Q: The target is a DUF3572 family protein from Rhodobacterales: MKKEIAQEKAIAALVWLSSDDALTGQFLGASGLSVEDMRAAIAKGDHGFLSAVVEFISQDDAWVVEAAGAIGLTPDEFVTLRQVMLGRSATHWT

The starting binder is a nanobody, numbered sequentially along its chain: QVQLQESGGGLVQAGGSLRLSCAASGYTPGIYDMGWYRQAPGKEREFVAAIGLFGSTEYADSVKGRFTISRDNAKNTVYLQMNSLKPEDTAVYYCAAKRYSYGSSAYWGQGTQVTVSS

Backbone model:
Amino acid sequence: MKKEIAQEKAIAALVWLSSDDALTGQFLGASGLSVEDMRAAIAKGDHGFLSAVVEFISQDDAWVVEAAGAIGLTPDEFVTLRQVMLGRSATHWT
Amino acid sequence: QVQLQESGGGLVQAGGSLRLSCAASGYTPGIYDMGWYRQAPGKEREFVAAIGLFGSTEYADSVKGRFTISRDNAKNTVYLQMNSLKPEDTAVYYCAAKRYSYGSSAYWGQGTQVTVSS
Repeated sequence: MKKEIAQEKAIAALVWLSSDDALTGQFLGASGLSVEDMRAAIAKGDHGFLSAVVEFISQDDAWVVEAAGAIGLTPDEFVTLRQVMLGRSATHWT
Repeated sequence: QVQLQESGGGLVQAGGSLRLSCAASGYTPGIYDMGWYRQAPGKEREFVAAIGLFGSTEYADSVKGRFTISRDNAKNTVYLQMNSLKPEDTAVYYCAAKRYSYGSSAYWGQGTQVTVSS
């Protein structure tokens, strides 16, 4: 999965999350991030915020299945998406 | 605006253990990844371990199974438990943190010396 495609899919996953008030509430509560942070991340495609969204969804297999279906990925491709988003943080620090 | 303070370094015998800590202070909203790098004399700085905001982890192959990274988000602190230490683990260990800003902003600690004697 190319990094540009991963960012597009991560934005789509955020949109899927934001359509569910209960999941949005869980994400914001667990992350300590504001609604304003989430809206800014949608507008700008903020990689760190998007990585946190993908990581949050990945905690629950049912969420992975639903989010992947909504954004046009298989569950295995969602696992690849997670790896691409997190691999940036582990191998490219400057 | 983020300051990282490392602690827990020192001298230890081979086979021993150390626990490193790194506390983030200052403006911490948006810190999503924290991790550890190390640099031995005459070598390039190398990745050791990283942990995401929700606990996902990544390790260098050379430390996998021996080192464990963990995170306490309430304290903005990351820990590196280092077990079965070897002389080749001798290095300055640096804490690093990334904000949610894309790609270019990492904060670094000053480093803590870990020395493993045989």

A: Structures and outcomes alike are computed, and none has been confirmed by experiment.

Q: Would you keep the D33Q/A97I/S101R design or drop it?

A: Drop it; predicted binding suffers. In CDR1, Gln33 retains aspartate's contact with target Trp93, adds target Leu86 and hydrogen-bonds to target Ser89. In CDR3, Ile97 and Arg101 only graze the target. The binder shifts and its Tyr102 leaves target His47, but no single substitution can be blamed.

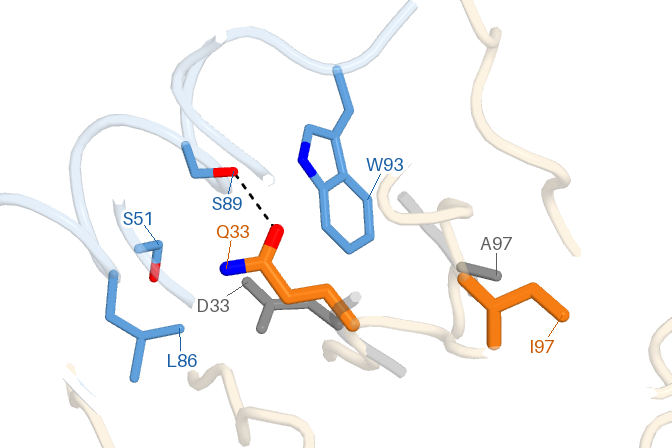
D33Q and A97I near target Leu86, Ser89 and Trp93, with old side chains gray, new ones orange and target residues blue. Here and below, any dashes link polar atoms that lie close in one sampled model; the text follows the consensus of the predictions, so the two can differ.

Q: How does S56L stack up against the starting design?

A: Behind it, in the prediction. Ser56 in CDR2 hydrogen-bonds to target Glu55. Leucine bonds to it through the backbone and also lies against target Arg82 and Leu86. However, framework Tyr37 and Phe47 both lose target Ala90, which suggests that accommodating the larger side chain costs contacts elsewhere.

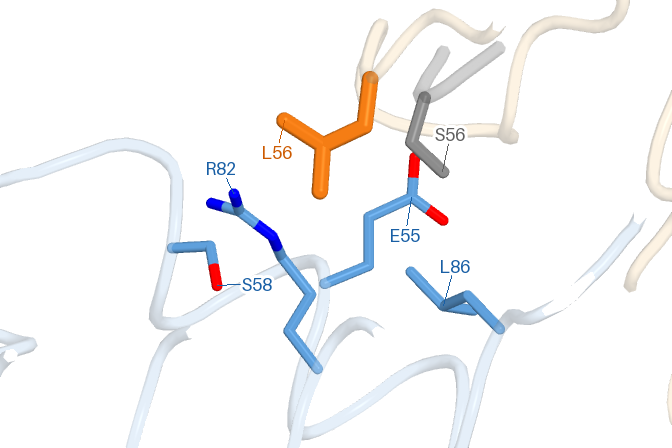
S56L with target Glu55, Arg82 and Leu86.

Q: Is binding better after Y100F/G103A/S104T, or not?

A: Not better; it is predicted to be about the same. All three lie in CDR3. Tyr100 rests on target Gly48, while phenylalanine, lacking the hydroxyl, also reaches target Leu33, Phe49 and Ala52. Ala103 and Thr104 contribute little contact. The binder shifts, and its framework trades target Ala90 for other contacts, so gains and losses may cancel.

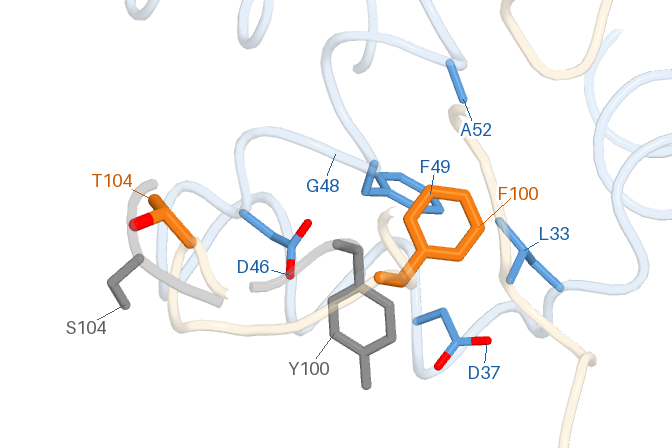
Y100F and S104T with target Leu33, Gly48, Phe49 and Ala52.

Q: Does P29S/S56A/Y100F leave affinity intact?

A: Predicted affinity actually increases, and this becomes the working design. Position 29 in CDR1 has no lasting contact either way. Ala56 bonds to target Glu55 through its backbone and nestles against that residue and target Arg82. Phe100 again finds the greasy patch around target Leu33 and Phe49. The binder shifts, bringing its Ala50 and Glu58 onto target Leu86. Better nonpolar packing is a plausible cause, though no one substitution can take the credit.

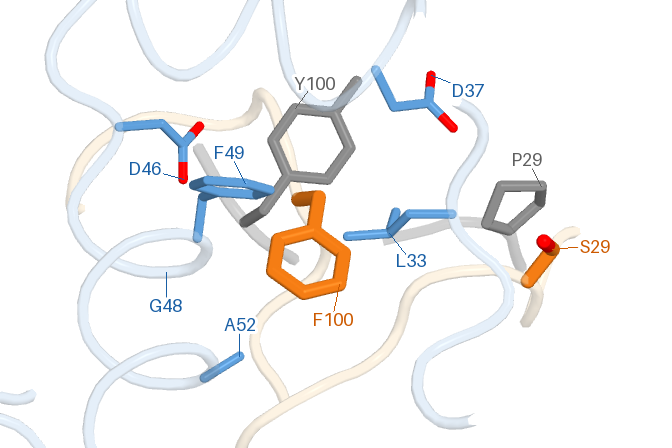
Y100F and P29S with target Leu33, Gly48, Phe49 and Ala52.

Q: Before I put F54S/A56K/G103R on the order sheet, does it hurt binding?

A: Yes, predicted binding suffers badly, and no reliable binding arrangement emerges. Phe54 in CDR2 sits among target Phe27, Ala30, Ser31, Ala52, Glu55, Phe56 and Gln59, a pocket serine is too small to fill. Lys56 would also put a positive charge near target Arg82, while Arg103 replaces a glycine with no regular contact. Their separate effects are unknown.

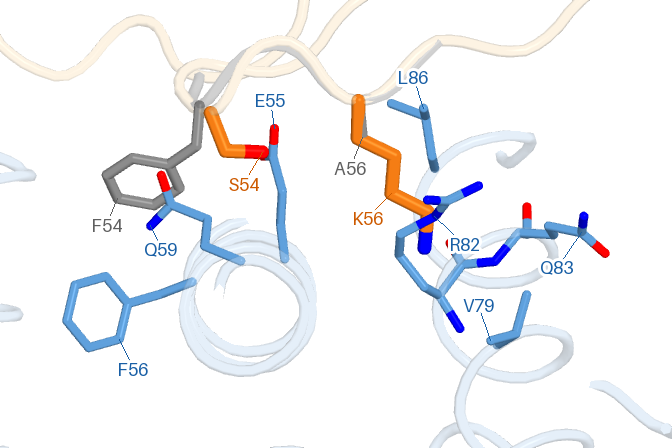
F54S and A56K laid onto the earlier design's pose, with target Glu55, Phe56, Gln59 and Arg82.

Q: Can you tell me whether F54H alone improves affinity?

A: It doesn't; computed affinity drops. His54 keeps the backbone hydrogen bond to target Glu55 and still touches Glu55 and Gln59, but loses the rest of the pocket, including target Phe27 and Phe56. A smaller, more polar ring seems a poor match for those nonpolar walls.

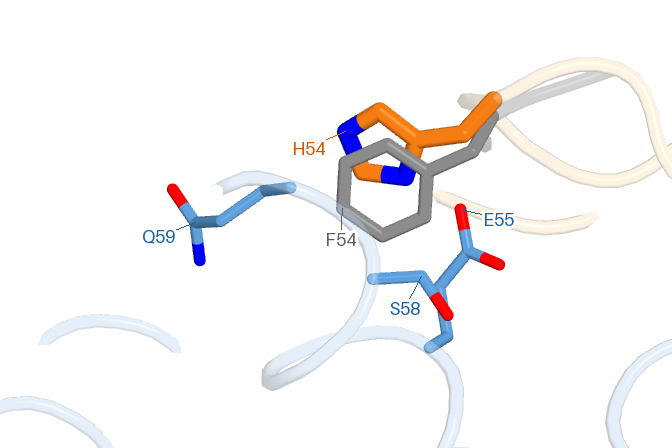
F54H with target Glu55, Ser58 and Gln59, the old binder laid onto the new pose.

Q: Would you keep A50W/F54N or drop it?

A: Drop it; predicted binding is far worse, with no dependable placement on the target. Both positions are in CDR2. Tryptophan may crowd the spot where Ala50 meets target Leu86, and asparagine offers a short polar amide where Phe54 buries a ring. Either or both could be responsible.

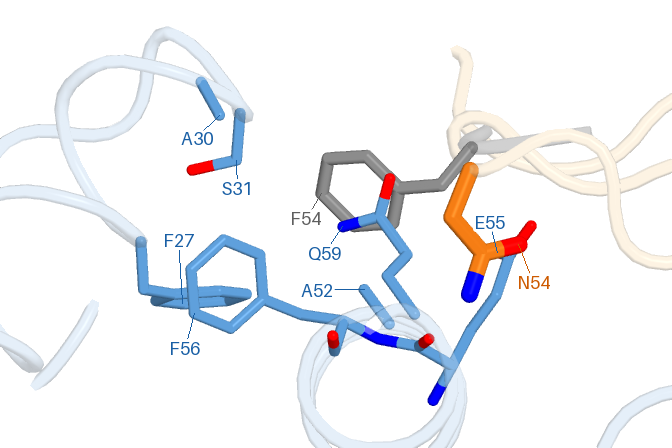
F54N laid onto the earlier design's pose, with target Phe27, Ala30, Glu55 and Phe56.

Q: How does F54Q/A56H/S104F compare with the working design?

A: Far behind it in the prediction, which leaves the binder's position uncertain. Gln54 removes the aromatic ring from the pocket, and His56 adds bulk where alanine fits beside target Glu55 and Arg82. Phe104 replaces a serine that makes no consistent contact. The first two are likelier causes, but none is isolated.

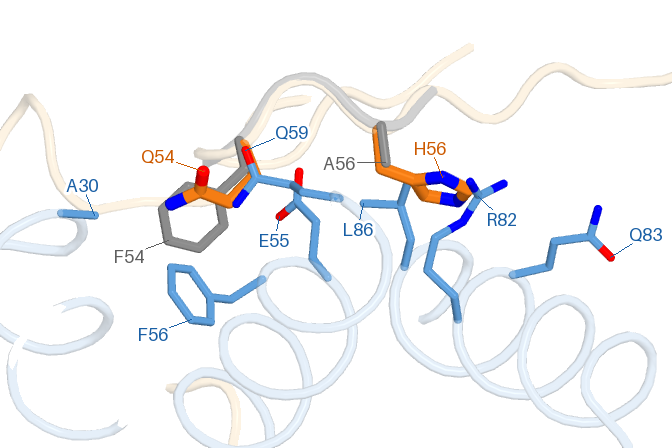
F54Q and A56H laid onto the earlier design's pose, with target Glu55, Phe56, Gln59 and Arg82.

Q: Is binding better after F54M, or not?

A: Not. It is predicted to be much worse, and the complex has no convincing arrangement. Methionine is hydrophobic, but flexible where phenylalanine is flat and rigid. Since nothing else changes, the pocket lined by target Phe27 and Phe56 appears to need shape as well as greasiness.

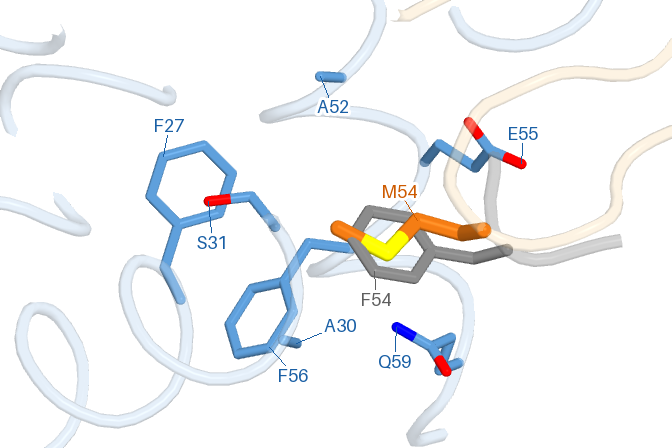
F54M with target Phe27, Ala30, Ala52 and Phe56.

Q: Does F54Y leave affinity intact?

A: No, modelled affinity drops. Tyr54 keeps most of the pocket contacts and gains a hydrogen bond to the backbone of target Phe27, but loses target Ser31. Binder Ala50 and Glu58 also come off target Leu86, and binder Ala56 off target Arg82. Making room for the hydroxyl may unsettle the rest of CDR2.

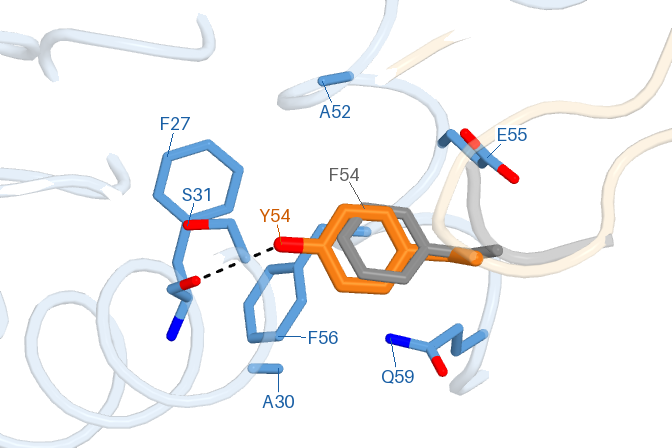
F54Y with target Phe27, Ala30, Ser31 and Phe56.

Q: Before I order K98D/Y102S, does it hurt binding?

A: No, it is predicted to help, and it becomes the working design. In CDR3, Lys98 has no stable contact by this stage, whereas Asp98 rests against target Ser89. Position 102 only brushes target Asp46 with either side chain. Binder Asp33 also gains a hydrogen bond to target Ser51. The pair may help the loops settle, though their shares can't be separated.

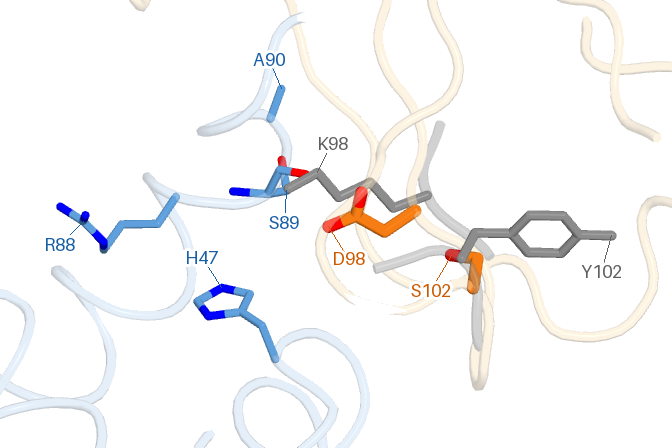
K98D and Y102S with target His47, Arg88, Ser89 and Ala90.

Q: Does G52S/A56F improve affinity?

A: No, predicted affinity drops sharply. In CDR2, Ser52 makes a hydrogen bond to target Glu55, which glycine only skims. But the binder's new Phe56 gives up alanine's contacts with target Glu55 and Arg82 and leans on target Leu86 instead. The binder shifts: its Asp33 loses target Ser51 and Leu86 while gaining Trp93, and its Tyr37 loses target Ala90. Added bulk at either position could be displacing the loop.

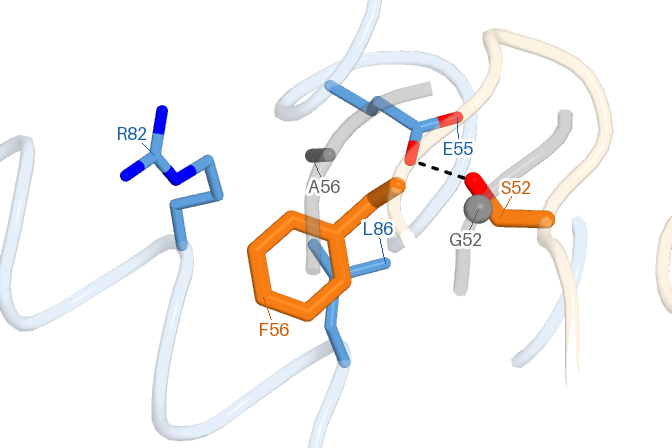
A56F and G52S with target Glu55, Arg82 and Leu86.

Q: Would you keep L53V/F54W/S105Y or drop it?

A: Drop it; computed binding falls steeply, and no trustworthy arrangement remains. Valine shortens Leu53, which lies against target Ser31, and tryptophan may be too large for the pocket that holds binder Phe54. Tyr105 replaces a CDR3 serine with no lasting contact. The loss can't be assigned to one of them.

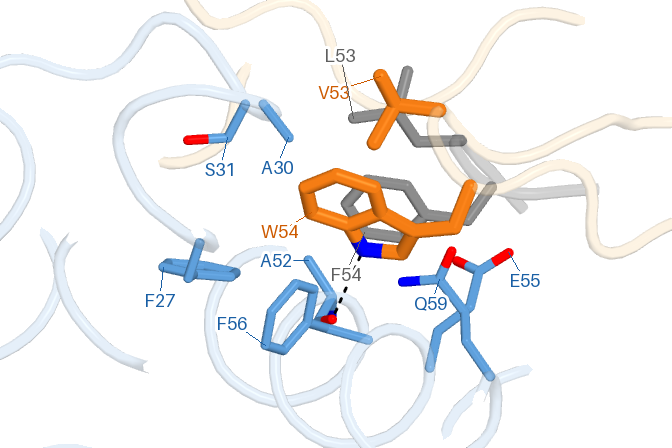
F54W and L53V with target Phe27, Ser31, Glu55 and Phe56.

Q: How does F54Y stack up against the working design now that it carries K98D/Y102S?

A: Far behind it, by prediction. Tyr54 keeps target Glu55, Phe56 and Gln59 but loses target Ala30, Ser31 and Ala52, and this time forms no hydrogen bond to target Phe27. In both backgrounds, the hydroxyl seems to keep the ring from seating as phenylalanine does.

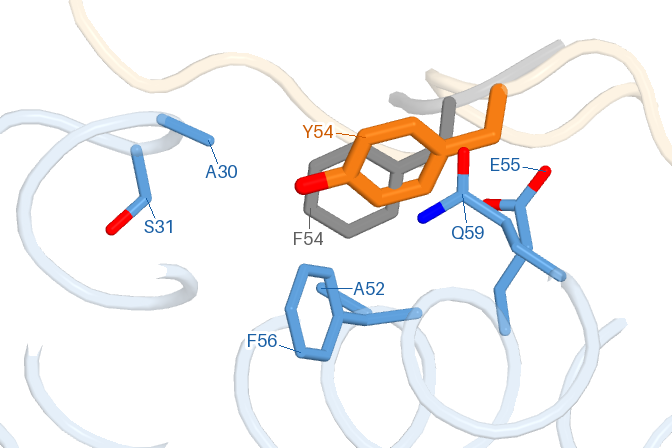
F54Y with target Ala30, Ser31, Ala52 and Phe56.

Q: Is binding better after R99S, or not?

A: Better, yes, by a large predicted margin, so this becomes the working design. Arg99 in CDR3 has no persistent contact, and serine merely grazes target Asp46. The neighboring binder Asp98 gains contact with target Gly48. These small changes don't explain so large a gain; perhaps losing a long side chain lets CDR3 sit more comfortably.

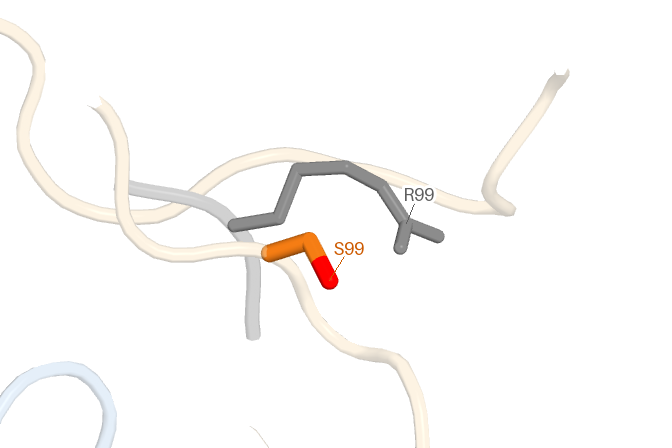
R99S, with no target residue close enough to be drawn.

Q: Does F54H leave affinity intact in this background?

A: No, predicted affinity drops. His54 now touches target Ala30, Ser31, Glu55 and Phe56, hydrogen-bonds to Ser31 and makes backbone hydrogen bonds to Glu55 and Gln59. Yet it loses target Phe27 and Ala52. The extra polar bonds apparently can't repay the lost nonpolar packing.

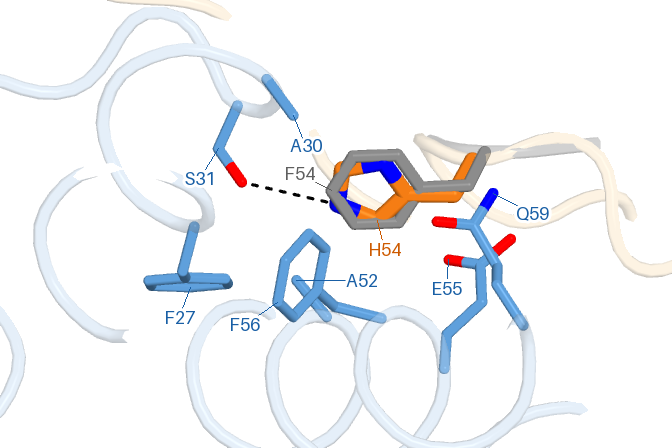
F54H with target Phe27, Ser31, Ala52 and Gln59.

Q: Which design comes out best overall?

A: The one carrying P29S/S56A/K98D/R99S/Y100F/Y102S, predicted to bind far better than the start: QVQLQESGGGLVQAGGSLRLSCAASGYTSGIYDMGWYRQAPGKEREFVAAIGLFGATEYADSVKGRFTISRDNAKNTVYLQMNSLKPEDTAVYYCAADSFSSGSSAYWGQGTQVTVSS

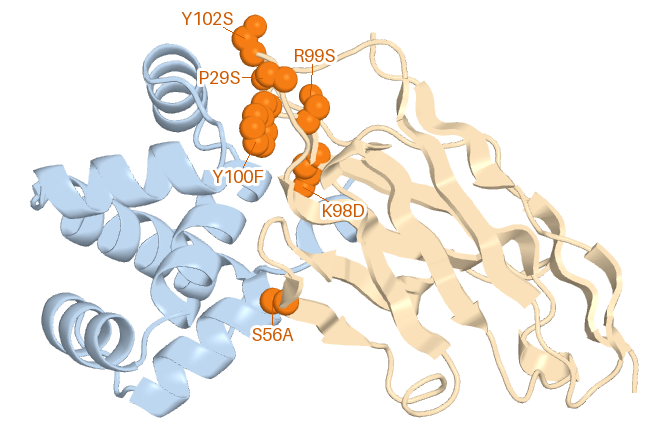
The final complex, with the target pale blue, the binder pale orange and side chains that differ from the start as orange spheres.

Q: What does this target want from a binder?

A: Above all, the predictions favor phenylalanine at binder position 54, in the pocket formed by target Phe27, Ala30, Ala52, Phe56 and their neighbors. Histidine, methionine and tyrosine each do worse on their own, as does every combination that replaces it. Around it, the backbone of binder residues 53 to 56 hydrogen-bonds to target Glu55. The predictions favor a small residue at binder position 56, since every design with a larger one there falls back, though only leucine is tested alone.

In the best model, binder Ala50 and Glu58 cover target Leu86, Glu58 forms a salt bridge with target Arg82, and binder Asp33 hydrogen-bonds to target Ser51. Binder Tyr32 and Phe100 put aromatic rings against target Leu33, while binder Tyr37, Ala106 and Trp108 hold the target's tail from Gly87 to Thr94. In CDR3, serine is strongly favored over arginine at 99, and Asp98 and Ser102 are favored as a pair. The predictions argue against adding bulk to CDR2, or trading a well-seated ring for an extra hydrogen bond.